# Tuning a nanobody against a MobA-like protein

The target is a MobA-like NTP transferase domain-containing protein from Myxococcia, possibly just one domain of it.

Target sequence: MDRRPLLAIFVGGRSRRMGTHKGLLPTPGGSETIVESLVRLGREAGLDCALIGDAGPYWQLVPEAARIDDDPPNGGPLAGLRAAVRHALATGHSHLVAVACDMPYVTAEALREASEHPSSAAVLAPRQGPGAPWEPMLARYDAARLADVLDKTLVEQARSFQKLFEMVEVDRLPLSLAVARALRDWDEPGDIEP

Starting nanobody (VHH): EVQLVESGGGLVQPGGSLRLSCAASGFTFEDYPMSWVRQAPGKGLEWIGRIVPLDIALYNPSLKSLVTISRDNSKNTLYLQMNSLRAEDTATYYCARESLSRYRRVGDYDIWGQGTTVTVSS

This is the structural model for those sequences.
Amino acid sequence: MDRRPLLAIFVGGRSRRMGTHKGLLPTPGGSETIVESLVRLGREAGLDCALIGDAGPYWQLVPEAARIDDDPPNGGPLAGLRAAVRHALATGHSHLVAVACDMPYVTAEALREASEHPSSAAVLAPRQGPGAPWEPMLARYDAARLADVLDKTLVEQARSFQKLFEMVEVDRLPLSLAVARALRDWDEPGDIEP
Amino acid sequence: EVQLVESGGGLVQPGGSLRLSCAASGFTFEDYPMSWVRQAPGKGLEWIGRIVPLDIALYNPSLKSLVTISRDNSKNTLYLQMNSLRAEDTATYYCARESLSRYRRVGDYDIWGQGTTVTVSS
């Protein structure tokens, strides 16, 4: 399989206290929603796109993106990754690059860097400094290597990306300016806090 | 038949307010993103803003403090509220339905209204 990585856009499930559908918030440029921007940027980077999670609010805005529900439903963040990995394998993508729908500073350059950086590791992920946690977003995942591991994490109730990363080889995606910018939180007053 | 019909234009004095309406028919209104666009005499098209599913509005940053976009899905009507109008807001105002084609681009509209003219003058 020689297809470029699938861009898996994690749109989340049910909302918390703040607005339920962060992918509908405007980008800093104002004209696009975050989800529209991410799909356009994925296309500019040559990647097929899929929305992972509750895509109901988004499908009219980005009809070219596949819509993939979490597997299992309400199974936490790894349920979304598991569904994305299965879809990538079923559609002939050997890898996927993950982004969240609250990442307004992603660029096509950052997506190309994540998709093209040479690595044979199961996960290629950024890290904001020595000793910092691996970033699960803007990370590339080898679908074939992760399929069985993700089934095992479900059985063993290991439900976080950090637990997954303890079980597989993780290589570092260099923190170029584009990658570092893509990982920044929103700076404006009243924006979402983690 | 898909139609968009704007109304509510006319003469208004500087500092005034005006609400434009766009009546939609022939499609599932709440499923489509919709935009307001204006054209001043002798000028190009200027995008004002858009409304997307769940009635989230996005705006041209230069106009954001002056306008409000909303819609009433029970009446299939899109609205543009404009406040503190100035002579430079004189234009023909159009509503437009955004295309849902597979490879749509920003600013791809498949249906336009005929427009309603707003003149801001003393």

The site combines helical target residues, including L24, E36, R43, P57, Q60 and L61, with loop residues such as H21, S31, E32, P63 and E64. All structures and binding effects here are model predictions, untested by any assay.

Each step mutates the current lead, the best design so far. Residues are the binder's unless marked as the target's, and numbering is sequential along each chain rather than by an antibody scheme.

## Step 1: R104K

In CDR3, R104 forms a salt bridge with target E36 and a hydrogen bond to the target's L61 backbone. What happens with lysine?

Result: The variant scores about level with the current lead and is not kept. Lysine makes both interactions and rests against target L61, suggesting that either positive side chain serves.

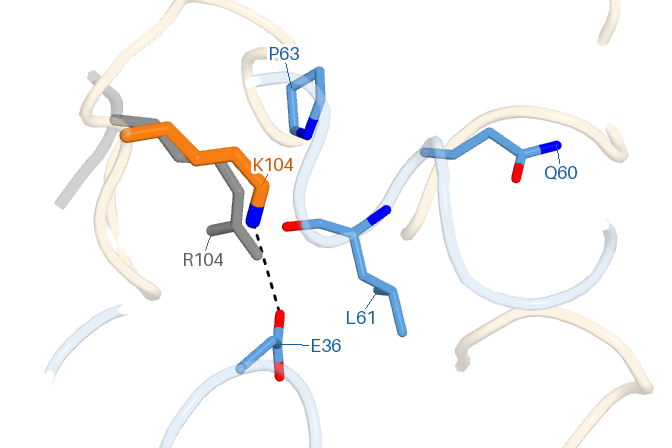
R104K, old side chain gray and new orange, with target E36, Q60, L61 and P63 in blue. Here and below, any dashes link polar atoms that lie close in one sampled model; the description keeps to bonds found in a majority of the models.

## Step 2: R50I + L100I

R50 in CDR2 pairs with target E36 and hydrogen-bonds to the target's S31 backbone, while L100 in CDR3 touches target Q60. How do two isoleucines fare?

Result: This design is expected to be a much weaker binder, with no reliable placement on the target. Isoleucine cannot make arginine's polar interactions, a plausible cause, although L100I may contribute.

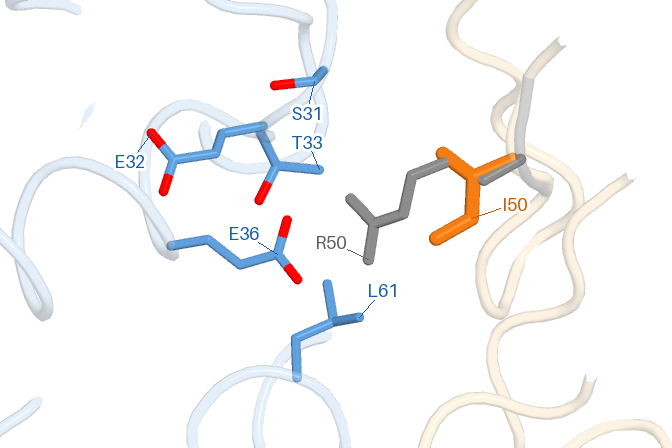
R50I overlaid on the earlier pose, near target S31 and E36.

## Step 3: V52K + Y103R

V52 in CDR2 lies against target T33 and L61, and Y103 in CDR3 grazes target R43. What does added positive charge do?

Result: The pair scores far below the current lead, and its pose is uncertain. Lysine may be burying a charge beside a leucine, and arginine may repel target R43.

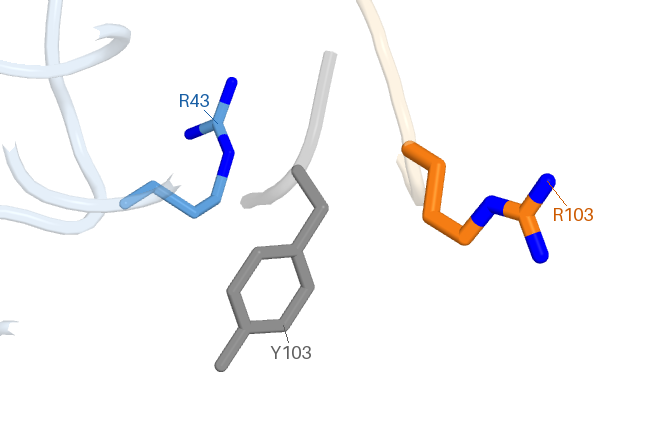
Y103R overlaid on the earlier pose, beside target R43.

## Step 4: V52I + R102G + V106P

V52 touches target T33 and L61; in CDR3, R102 meets target E64 and V106 meets target E32. How does reshaping all three play out?

Result: A weaker binder is expected. No dependable pose shows why, though glycine and proline could alter the conformation of CDR3.

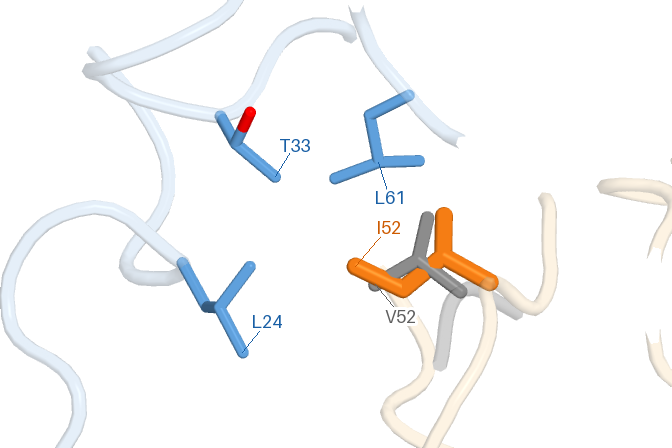
V52I with target L24, T33 and L61.

## Step 5: L54G + R102E

L54 in CDR2 nestles among target H21, L24 and P57, while R102 lies against target E64. What follows from removing one side chain and reversing the other's charge?

Result: The variant scores far below the current lead and cannot be placed with confidence. Lost hydrophobic contact and repulsion from target E64 are both possible causes.

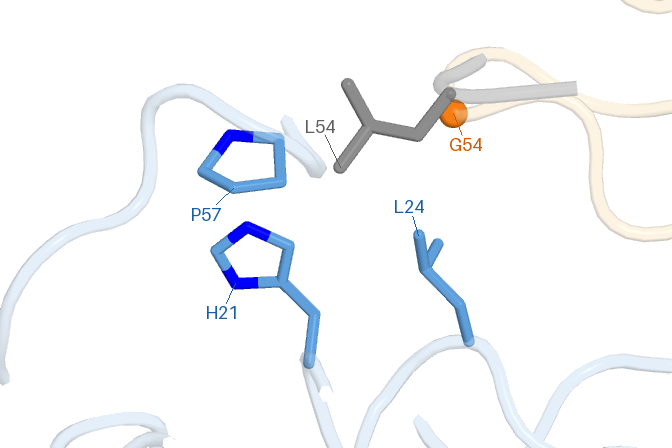
L54G with target H21, L24 and P57.

## Step 6: P33I + R104Q

P33 in CDR1 touches target L61, and R104 bonds to the target's E36 side chain and L61 backbone. How do isoleucine and glutamine compare?

Result: The expectation is a much weaker binder, with its pose unresolved. Neutral glutamine cannot form the salt bridge, and replacing proline may also disturb CDR1.

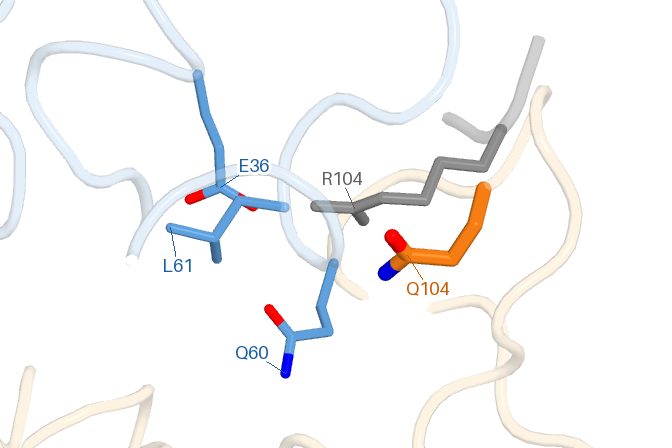
R104Q with target E36, Q60 and L61.

## Step 7: P53A

P53 in CDR2 rests on target L61. What does alanine do in its place?

Result: It scores below the current lead. A53 touches target P57 instead, and the D31 backbone gains a hydrogen bond to target Q60, but V52 loses target T33. The lost packing may outweigh the gains.

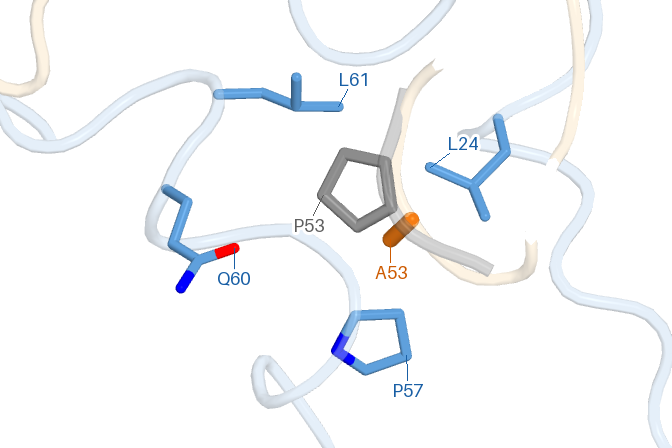
P53A with target L24, P57, Q60 and L61.

## Step 8: P53N + Y103P

P53 contacts target L61, while Y103 only brushes target R43. What if CDR2 gives up a proline and CDR3 acquires one?

Result: This is expected to be a stronger binder and becomes the current lead. N53 touches target L24 and L61 and hydrogen-bonds to the target's P57 backbone. P103 settles against target R43, and R102 and R104 reach target P63, although P33 and L100 lose contacts. A closer fit of either loop could explain the gain.

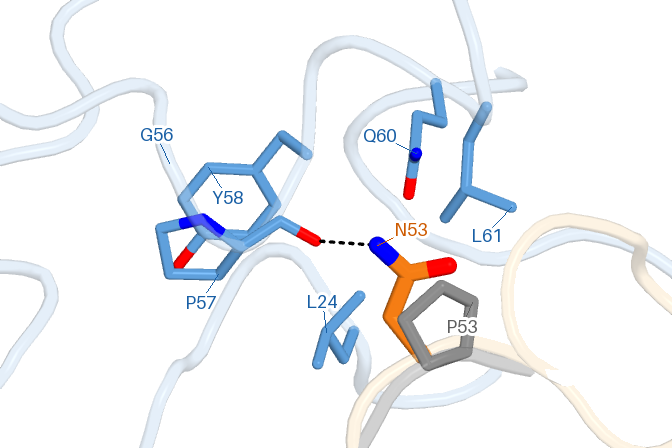
P53N with target L24, P57, Q60 and L61.

## Step 9: N53D + L100Y

N53 bonds to the target's P57 backbone beside target L24 and L61; L100 now only skims target Q60. What do an acid and an aromatic ring bring?

Result: Together they score far below the current lead, without a trustworthy pose. Aspartate cannot donate asparagine's hydrogen bond and would put charge near leucines; tyrosine might also crowd the interface.

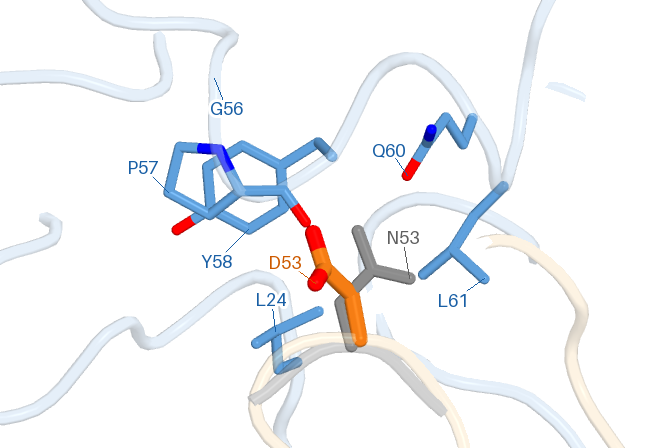
N53D overlaid on the earlier pose, near target L24, P57 and L61.

## Step 10: I56Y

I56 in CDR2 leans on target L24. How does tyrosine fare here?

Result: It scores above the current lead and is carried forward. Y56 lies against target H21, L24 and L25 and hydrogen-bonds to the target's H21 backbone, while P103 gains target E64. The ring probably covers more surface, with its hydroxyl offering a polar anchor.

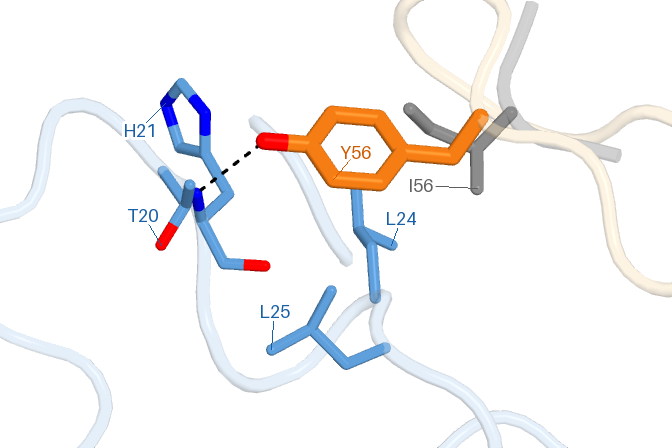
I56Y with target T20, H21, L24 and L25.

## Step 11: L54H

L54 sits among target H21, L24 and P57. What changes with histidine?

Result: A weaker binder is expected. H54 finds no lasting contact, and neighboring N53 loses its hold on target L24 and P57. The flat, more polar ring apparently fits this patch less well than leucine.

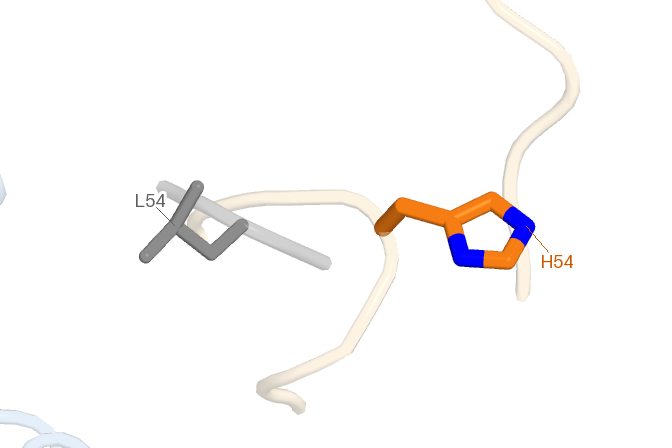
L54H, with the old binder overlaid on the new pose and no target residue near enough to draw.

## Step 12: L54G + R102G + V106W

L54 touches target H21, L24 and P57, R102 bonds to the target's P63 backbone, and V106 meets target E32 and E36. What comes of two glycines and a tryptophan?

Result: The combination scores far below the current lead, and no clear pose emerges. The glycines remove contacting side chains and tryptophan may be too bulky, but these effects cannot be separated.

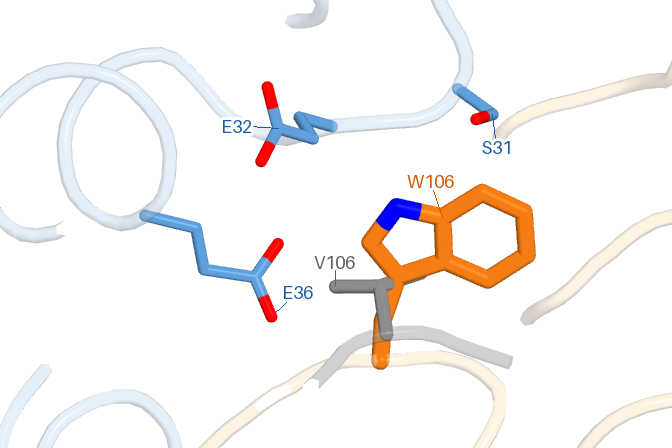
V106W with target S31, E32 and E36.

## Step 13: Y56R

Y56 covers target H21, L24 and L25 and bonds to the target's backbone. How does arginine, also long and able to donate hydrogen bonds, compare?

Result: It is expected to make a much weaker binder. R56 retains only target L24, while N53 and P103 also lose contacts. Tyrosine's shape seems to matter more than reach alone.

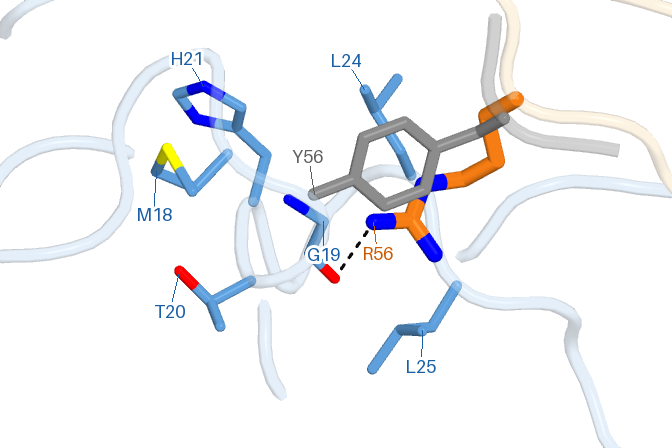
Y56R with target H21, L24 and L25.

## Step 14: N53A + R102P + R104K

N53 touches target L24, P57 and L61, hydrogen-bonding to the target's Q60 and P57 backbone. R102 bonds to the target's P63 backbone, and R104 pairs with target E36. What is the net effect of replacing them?

Result: The trio scores above the current lead and replaces it. A53 touches target P57, and P102 rests on target P63 and E64. K104 keeps the salt bridge and adds a backbone hydrogen bond to target E64. Alanine at 53 scores below proline in step 7 and R104K alone is neutral, so stiffening of CDR3 by P102 is plausible, but no variant isolates it.

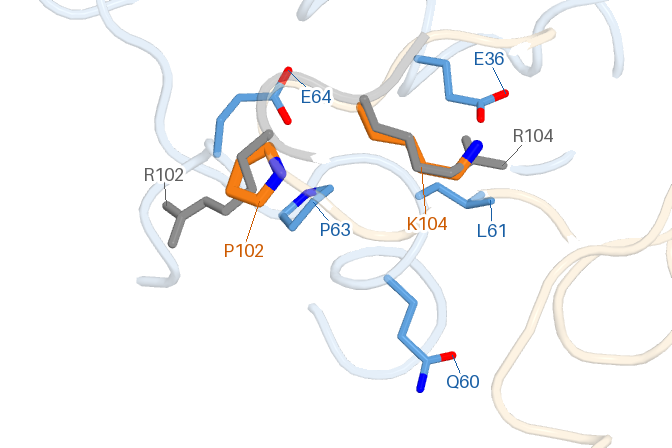
R104K and R102P with target E36, L61, P63 and E64.

## Step 15: V52I + A57T

In CDR2, V52 now touches only target L61, and A57 has no persistent contact. What do slightly larger side chains do?

Result: The design is expected to be a stronger binder, and both mutations stay. I52 spans target L24 and L61, while T57 makes no stable contact. CDR1 gains contacts with target W59 and Q60, though P33 leaves target L61 and L54 leaves target L24. Isoleucine may fill hydrophobic space, but an indirect effect of T57 is possible, and V52I with different partners scores below the current lead in step 4.

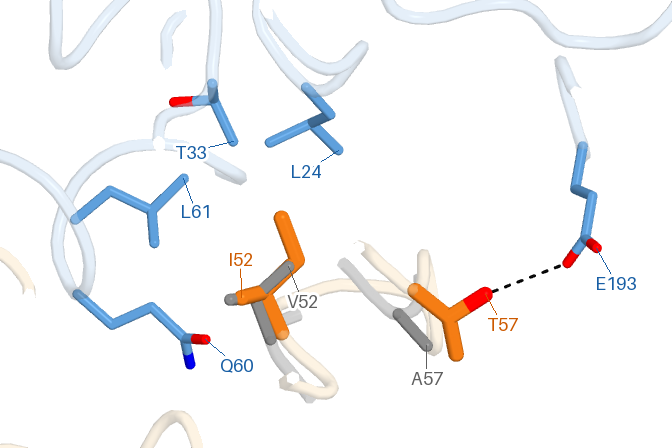
V52I and A57T with target L24, T33, Q60 and L61.

## Step 16: P103A + V106L

P103 rests against target R43, and V106 against target S31 and E32. What happens with alanine and leucine?

Result: The variant scores far below the current lead. A103 disengages, while L106 keeps valine's partners. Farther off, E30, D31 and framework W47 lose contacts with target Q60, W59 and G30, respectively. A looser CDR3 or the larger leucine may shift the whole binder.

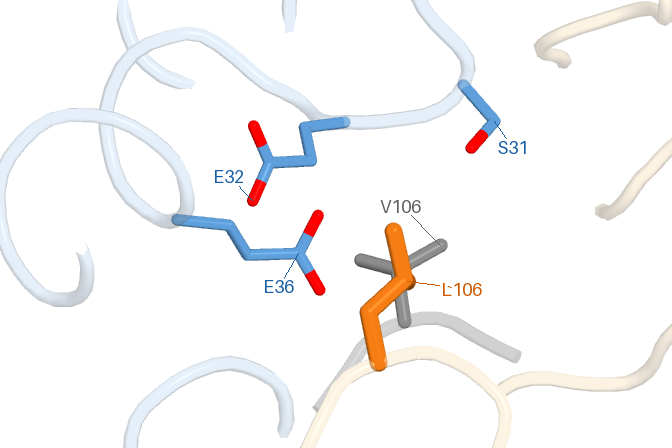
V106L with target S31, E32 and E36.

## The resulting design

The best design comes from step 15 and scores far above the start, with a confidently predicted interface. It carries V52I + P53A + I56Y + A57T + R102P + Y103P + R104K.

Final sequence: EVQLVESGGGLVQPGGSLRLSCAASGFTFEDYPMSWVRQAPGKGLEWIGRIIALDYTLYNPSLKSLVTISRDNSKNTLYLQMNSLRAEDTATYYCARESLSPPKRVGDYDIWGQGTTVTVSS

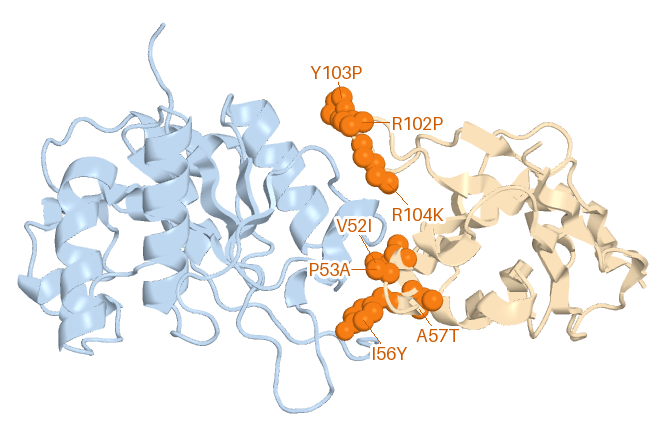
The final complex, target pale blue and binder pale orange, with side chains changed from the start as orange spheres.

## What this target wants

In CDR2, the predictions favor hydrophobic coverage around target H21, L24, P57 and L61. Single mutations support leucine at 54 and tyrosine at 56, whose ring comes with a hydrogen bond to the target's backbone. Isoleucine at 52 suits the best design, while the preference at 53 appears to depend on context.

Target E36 is met by positive side chains, R50 and either lysine or arginine at 104. Prolines at 102 and 103 lie against target E64 and R43, compact V106 meets target S31 and E32, and CDR1 engages target W59 and Q60. The support for these comes mostly from combined mutations.

The predictions disfavor histidine at 54 and arginine at 56. Less directly, they argue against charge at 52 or 53, neutral residues at 50 or 104, glycine at 54 or 102, and extra bulk at 106.